Researcher: Which surface does this antibody Fv cover on the target, a plasmid stabilization protein from the FCB group?

Target: MAKQEKTAYEVKLTANALQNIDEITGYIAFVNHQFLNAAKVGDAIFAAIERIGNTPFAYKECPEMPTKSKMYRQAVCSSWLIIYKISGMKIIVLGIIHKSRKPSKIRSLKKQDK

Starting design: VH: QVQLQESGPGLVKPSETLSLTCTVSGGSISSSDYHWGWIRQPPGKGLEWIGSIYYDGVTAYNPSLKSRVTISVDTSKNQFSLKMNSMTAADTAVYYCARGDLSLRGRPPGSWFGPFDYWGQGTLVTVSS VL: QSALTQPPSVSGAPGQRVAISCTGSSAKGDYLREVHWYQQLPRTAPKLLIYGNNKRPSGVPDRFSGSQSGTSASLVITGLQPEDEADYFCQSGQGDWRDLVFGTGTKVTVL

The two are predicted to dock like this:
Amino acid sequence: MAKQEKTAYEVKLTANALQNIDEITGYIAFVNHQFLNAAKVGDAIFAAIERIGNTPFAYKECPEMPTKSKMYRQAVCSSWLIIYKISGMKIIVLGIIHKSRKPSKIRSLKKQDK
Amino acid sequence: QVQLQESGPGLVKPSETLSLTCTVSGGSISSSDYHWGWIRQPPGKGLEWIGSIYYDGVTAYNPSLKSRVTISVDTSKNQFSLKMNSMTAADTAVYYCARGDLSLRGRPPGSWFGPFDYWGQGTLVTVSS
Amino acid sequence: QSALTQPPSVSGAPGQRVAISCTGSSAKGDYLREVHWYQQLPRTAPKLLIYGNNKRPSGVPDRFSGSQSGTSASLVITGLQPEDEADYFCQSGQGDWRDLVFGTGTKVTVL
Repeated sequence: MAKQEKTAYEVKLTANALQNIDEITGYIAFVNHQFLNAAKVGDAIFAAIERIGNTPFAYKECPEMPTKSKMYRQAVCSSWLIIYKISGMKIIVLGIIHKSRKPSKIRSLKKQDK
Repeated sequence: QVQLQESGPGLVKPSETLSLTCTVSGGSISSSDYHWGWIRQPPGKGLEWIGSIYYDGVTAYNPSLKSRVTISVDTSKNQFSLKMNSMTAADTAVYYCARGDLSLRGRPPGSWFGPFDYWGQGTLVTVSS
Repeated sequence: QSALTQPPSVSGAPGQRVAISCTGSSAKGDYLREVHWYQQLPRTAPKLLIYGNNKRPSGVPDRFSGSQSGTSASLVITGLQPEDEADYFCQSGQGDWRDLVFGTGTKVTVL
């Protein structure tokens, strides 16, 4: 019986992605005073990032950043989009942004690719 | 002003559970401005964060320790506590409690953790067979 | 789990400048959140020395300064004095939003 290995994709969060998560969870916790809900939201975002790392091609191309290889992808997590780039065996999380944001805001995440 | 004091046994047998309590005086544990942390330091070695708790009971744990750690808070006694299961010789360390100050973050509503601005004196816990 | 990387030791004569680096280790994220620094004198608890990358608490001399460049941070001590002989630890977070990590520690020796 062949043993099934976990994915070999390396997931890296940019400084912007870390900042986005802190702003989302910090607003819920410290402005809205909902510490338990903030913790659940943060855990949900990181669980979604883990799922992206396991099956990065299962999510649709980010329509704001089209490419031939469809390397820029998006995943829905509750009210937010997780925007990431597939680069070989690396997954680069560029940002987490509210899904009602303007397309120009989503496109600007491309400059976080470094 | 604010003072933190660890209390609990200094000797624990292998496989048993460590139980420590931190008593806070000169300030209230019931505040959204702080997180309350446990940090340990093996003799001659570096600092390792065990976990933190907020006044409403929400916790964050070091992933490498999470499976055997429980931190709790008792606001009526102005205390927070650490339980750590399945102790081994590798867990021999000085255990500190400390206050993390969220008001010292650079970008509200930013990170969940602030710097530890007040520390207890530490208590040595030896795990010996 | 993973510690931030610091040099094990640095040394300098009184009056000199020493610098201590703090760098993220790789696996989940190289970028650091805000960096804080602690001074630990022999047989005492750590004491907050620098917070928010570069801010000094009341009572900390201005010869201590900090900086952060995204993936690494630095603590600089100018005008080194004998009482600065201590262990120094950075603290930040990498990856997980509830991640709090200390550096490996640096012993400063005053020659």

Modeller: It covers a mostly helical face from target K12 to F46. The heavy chain sits over target F30 and F35, while the light chain reaches K12, F46 and the acids D22 and D43. Numbering runs sequentially along each chain, without an antibody scheme. All structures and outcomes here are computed predictions, unverified by measurement.

Researcher: What does light-chain R33S do to the interaction?

Modeller: It is predicted to loosen it greatly. In CDR-L1, R33 lies against target D22 and forms a salt bridge with it. Serine has neither the reach nor the charge, which probably explains why no reliable pose emerges. The starting design remains the parent.

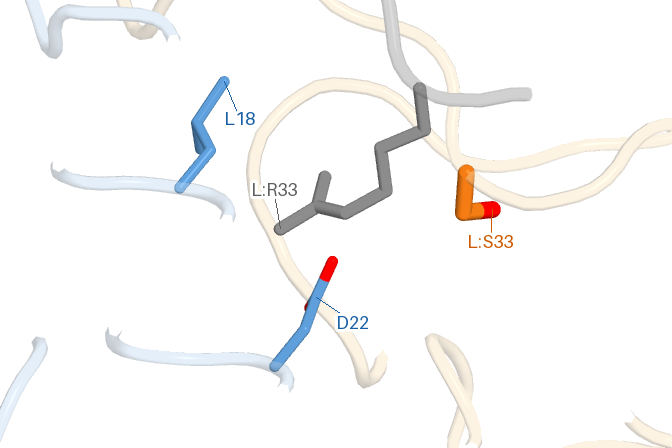
Light-chain R33S near target L18 and D22, with the old side chain gray, the new one orange and target residues blue. Each close-up shows one of several predicted models, with close polar atoms joined by dashes; the description keeps to bonds found in a majority of the models.

Researcher: Is binding impaired by heavy-chain S111A + light-chain R98Y?

Modeller: Yes, in the prediction, so the parent stays. S111 in CDR-H3 only grazes target D22 and F30, whereas R98 in CDR-L3 pairs with target D43. The variant's placement is uncertain. Losing that charge pair is a plausible cause, but neither substitution is isolated.

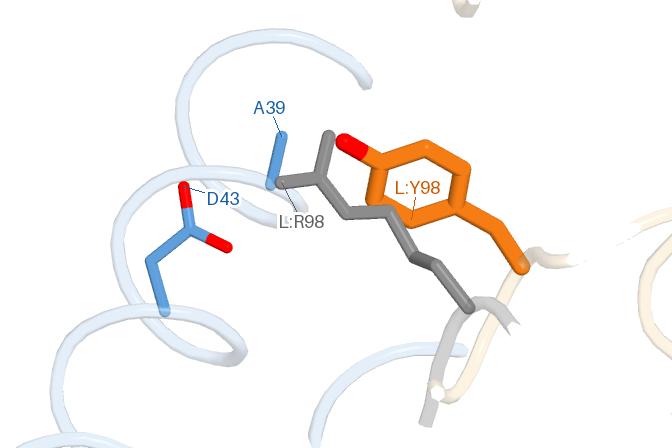
Light-chain R98Y near target A39 and D43.

Researcher: Does heavy-chain D56W + W112D with light-chain W97Q weaken or strengthen the association?

Modeller: It is expected to weaken it sharply, leaving no dependable pose. D56 in CDR-H2 touches target F35. Heavy-chain W112 hydrogen-bonds to target T25 and rests on A29, F35, A38 and A39, while light-chain W97 covers target I21, A39, G42, D43 and F46. Smaller polar residues probably suit these largely nonpolar patches poorly.

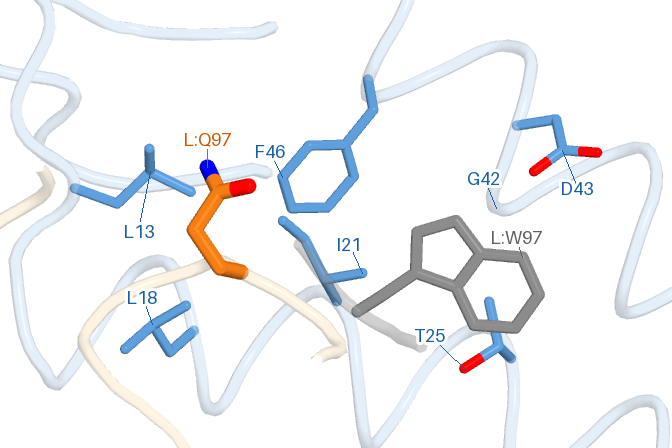
Light-chain W97Q near target I21, G42, D43 and F46.

Researcher: How does light-chain Y31D + W97Y rate for affinity?

Modeller: Strongly negative, most likely, with no settled pose. Y31 in CDR-L1 lies on target T14 and A15, and aspartate replaces its ring with a charge. Tyrosine at 97 stays aromatic but is smaller than tryptophan. Either could be responsible.

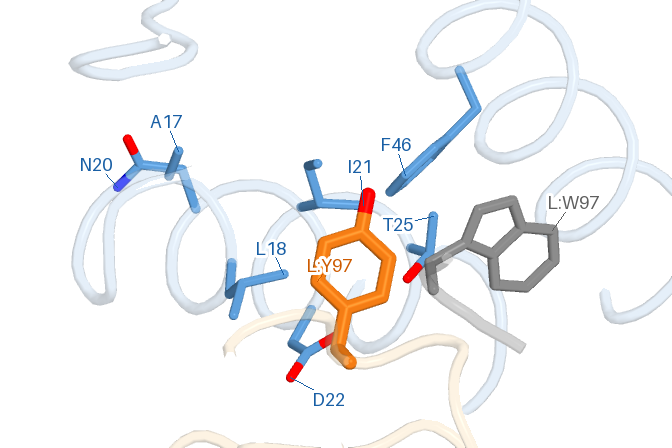
Light-chain W97Y near target L18, I21, T25 and F46.

Researcher: What does heavy-chain Y54Q do to the interaction?

Modeller: It loosens it greatly in the model, which finds no convincing pose. Y54 in CDR-H2 rests against target F35. As this substitution stands alone, it suggests that a flexible amide cannot replace that ring-to-ring contact.

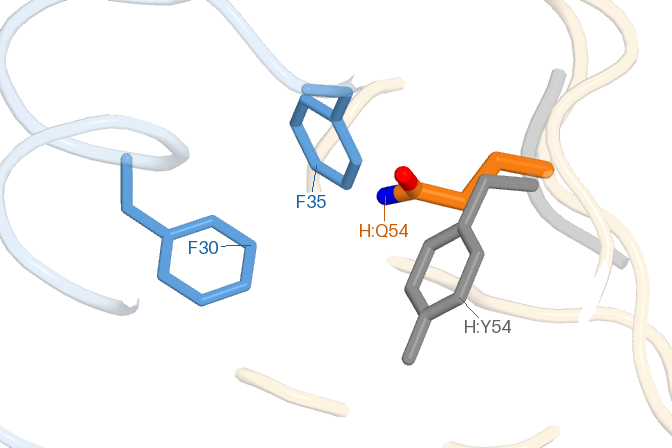
Heavy-chain Y54Q near target F30 and F35.

Researcher: Is binding impaired by heavy-chain Y55H + S111T with light-chain G29I?

Modeller: No, predicted binding is enhanced, and this becomes the parent. H55 in CDR-H2 now meets target F35, and I29 in CDR-L1 meets target L18, where neither position had a steady contact. T111 makes no lasting contact. Light-chain Y31 slips off target T14, and R33 loses its packing on target D22 but keeps the salt bridge. The added nonpolar contacts may outweigh those losses.

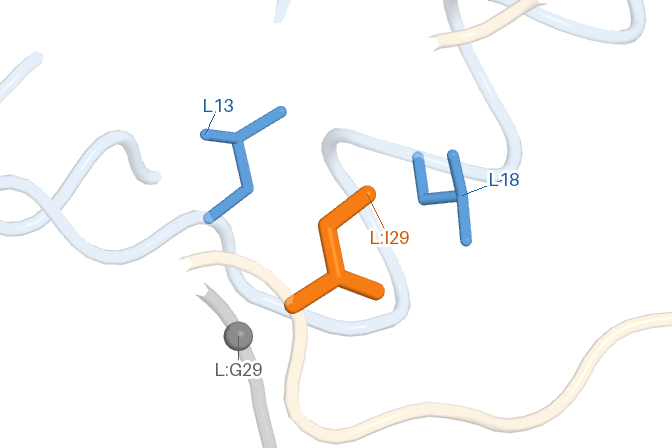
Light-chain G29I near target L13 and L18.

Researcher: Does heavy-chain W112V + light-chain Y31L weaken or strengthen the association?

Modeller: The prediction is much weaker, with no trustworthy pose. Valine cannot span target T25 to A38 as W112 does, or supply its side-chain hydrogen bond. Leucine removes the ring lying on target A15 and L18. Being hydrophobic is apparently not enough at one or both sites.

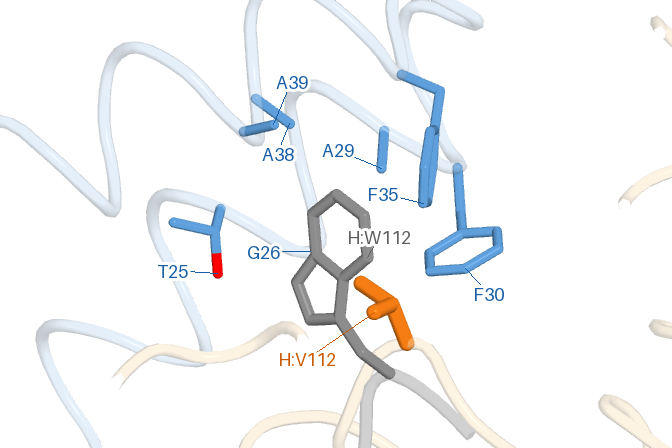
Heavy-chain W112V near target T25, A29, F35 and A38.

Researcher: How does heavy-chain G110H with light-chain D96G + R98F rate for affinity?

Modeller: Very negative, most likely, and the pose is unresolved. G110 in CDR-H3 brushes target D22, and D96 in CDR-L3 brushes target F46. Phenylalanine at 98 cannot form the salt bridge with target D43, though removing one glycine and adding another could also reshape the loops.

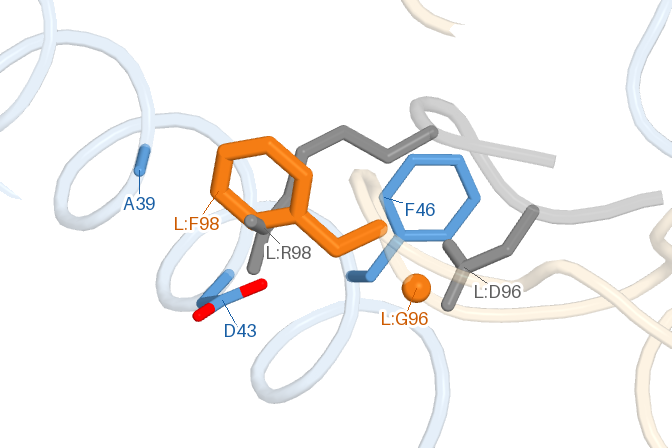
Light-chain R98F + D96G near target A39, D43 and F46.

Researcher: What does heavy-chain V58F + W112M do to the interaction?

Modeller: It is computed to loosen it severely, without a clear pose. V58 in CDR-H2 fits against target F35 and L36, where phenylalanine may crowd. Methionine at 112 lacks tryptophan's flat face and hydrogen-bond donor.

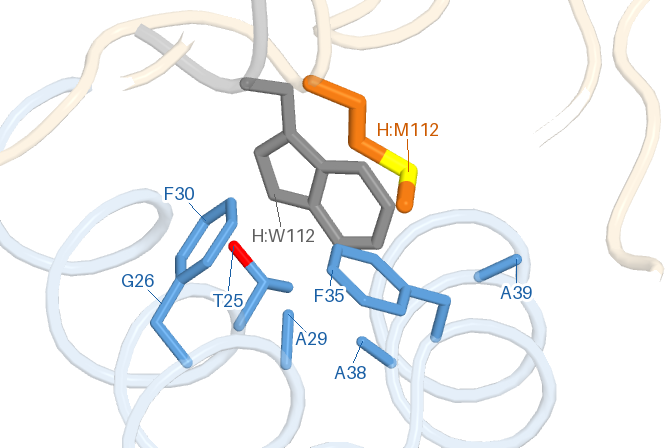
Heavy-chain W112M near target T25, A29, F35 and A38.

Researcher: Is binding impaired by heavy-chain Y54K + L102I?

Modeller: Yes, heavily, according to the model, which cannot place the variant reliably. Lysine puts a charge where Y54 met target F35, and isoleucine shifts the branching of L102, which contacts target F30 from CDR-H3. Given Y54Q, losing the ring could suffice.

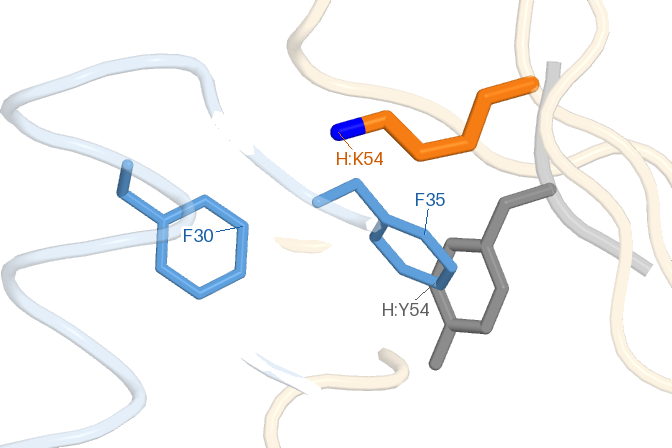
Heavy-chain Y54K near target F30 and F35.

Researcher: Does heavy-chain D56G weaken or strengthen the association?

Modeller: It is predicted to strengthen it greatly, giving a new parent. D56 lay against target F35, and glycine makes no steady contact. In CDR-H3, P108 gains target D22, and P109 gains target L18 and D22. Removing a carboxylate from a hydrophobic ring, or freeing the backbone, may let the binder settle better. D56W also removed the charge, but added bulk and came with two tryptophan losses.

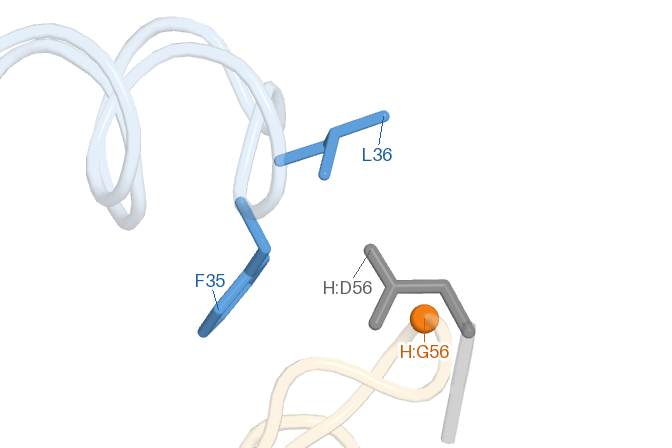
Heavy-chain D56G near target F35 and L36.

Researcher: How does heavy-chain W112F + light-chain D96W rate for affinity?

Modeller: Negative, most likely, so the parent stands. F112 keeps target F35 and A38 and adds A39, but loses T25, A29, F30 and the hydrogen bond. W96 replaces an acid near target D43, hydrogen-bonds to that residue and contacts F46. Heavy-chain T111 gains target D22 and T25, while P108 and P109 shed contacts. The smaller ring at 112 may cost more than the gains repay.

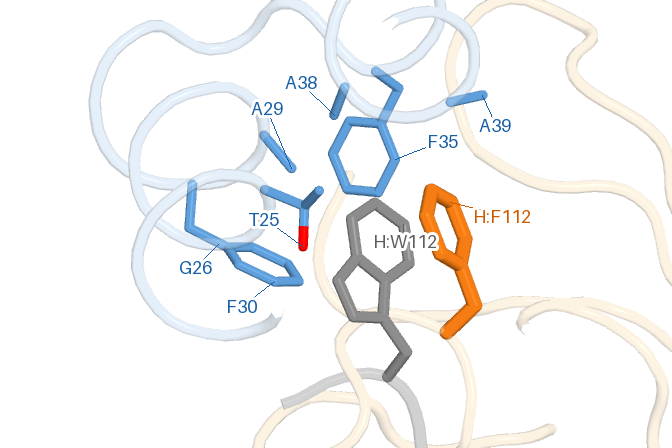
Heavy-chain W112F near target T25, A29, F30, F35 and A38.

Researcher: What does heavy-chain R105K + light-chain D30E do to the interaction?

Modeller: It tightens it in the model, and both substitutions carry forward. R105 in CDR-H3 only skimmed target F30, and lysine has no steady contact. In this parent, D30 in CDR-L1 merely grazes target L13, whereas the longer glutamate forms a salt bridge with target K12. That may help, although heavy-chain P108 and P109 lose some packing.

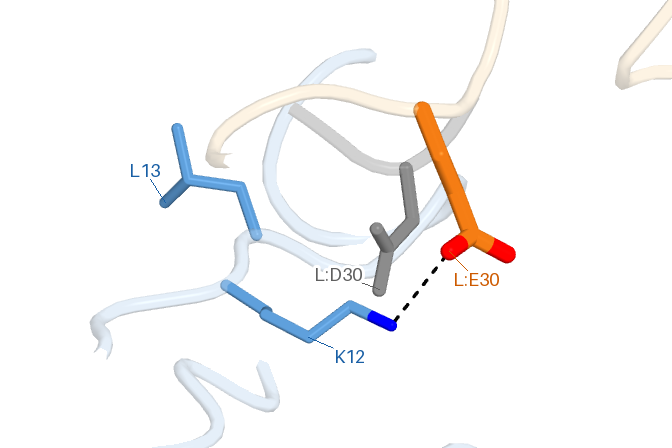
Light-chain D30E near target K12 and L13.

Researcher: Is binding impaired by heavy-chain L102F + G110A with light-chain R98S?

Modeller: Yes, severely in the prediction, with no credible pose. L102 fits against target F30 and F35, and G110 skims target D22, G26 and F30, so added bulk could crowd either. Serine at 98 also gives up the salt bridge with target D43.

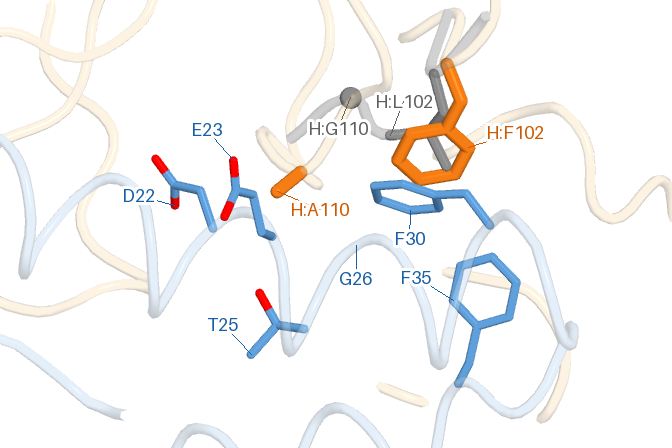
Heavy-chain G110A + L102F near target D22, G26, F30 and F35.

Researcher: Does light-chain R33S + W97P weaken or strengthen the association?

Modeller: It is expected to weaken it drastically, and no firm pose appears. R33 gives up target L18 and the salt bridge with D22. Proline cannot reproduce W97's broad packing or its hydrogen bonds to target G42 and D43. R33S was already damaging alone, so proline's share is unclear.

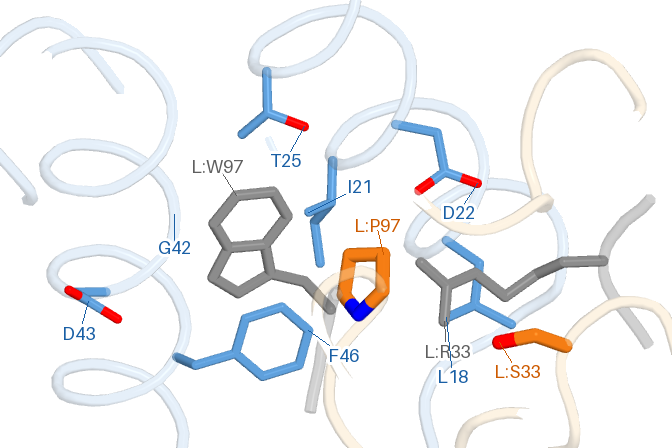
Light-chain W97P + R33S near target I21, D22, G42, D43 and F46.

Researcher: How does heavy-chain S32T + light-chain I29S rate for affinity?

Modeller: Positive, most likely, and both are kept. In CDR-H1, T32 retains serine's contact with target F35 and adds packing and a hydrogen bond with target H33. S29 trades isoleucine's packing on target L13 and L18 for a hydrogen bond to the L13 backbone, and light-chain A27 gains a backbone hydrogen bond to target K12. A small polar residue may let CDR-L1 lie closer to that strand.

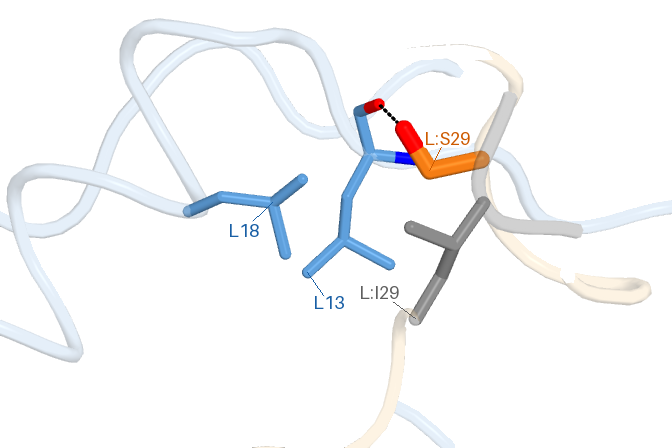
Light-chain I29S near target L13 and L18.

Researcher: Which design is best overall?

Modeller: That variant, with a confident modelled interface and far better predicted binding than the start. It carries heavy-chain S32T + Y55H + D56G + R105K + S111T and light-chain G29S + D30E, although the E30 salt bridge does not persist in its model.

Final design: VH: QVQLQESGPGLVKPSETLSLTCTVSGGSISSTDYHWGWIRQPPGKGLEWIGSIYHGGVTAYNPSLKSRVTISVDTSKNQFSLKMNSMTAADTAVYYCARGDLSLKGRPPGTWFGPFDYWGQGTLVTVSS VL: QSALTQPPSVSGAPGQRVAISCTGSSAKSEYLREVHWYQQLPRTAPKLLIYGNNKRPSGVPDRFSGSQSGTSASLVITGLQPEDEADYFCQSGQGDWRDLVFGTGTKVTVL

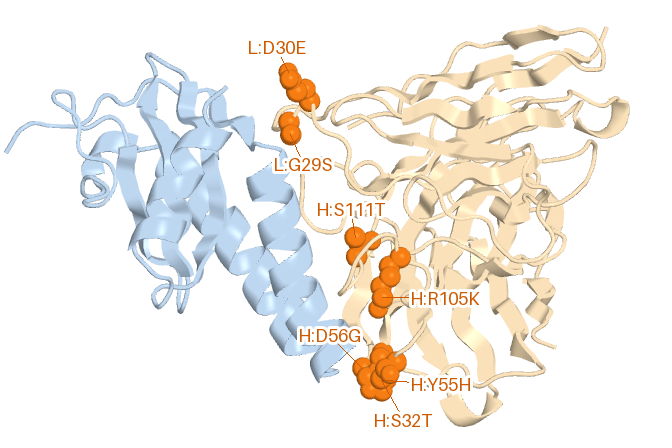
The final complex, with the target pale blue, the binder pale orange and side chains that differ from the start as orange spheres.

Researcher: What does this target want from a binder?

Modeller: The predictions favor surrounding target F35 with aromatic heavy-chain Y54 and H55 and aliphatic V58 and L102, with glycine at 56. They favor tryptophans at heavy-chain 112 and light-chain 97 across the helical face, and light-chain R33 and R98 opposite target D22 and D43. At the edges, they favor light-chain Y31 on target T14 and A15, and small hydrogen-bonding side chains at heavy-chain 32 and light-chain 29.

They argue against an acid at heavy-chain 56, a flexible polar residue at heavy-chain 54, shrinking either tryptophan and neutralizing either arginine. The evidence is cleanest for heavy-chain 54 and 56 and light-chain 33, since the other preferences rest on combined substitutions.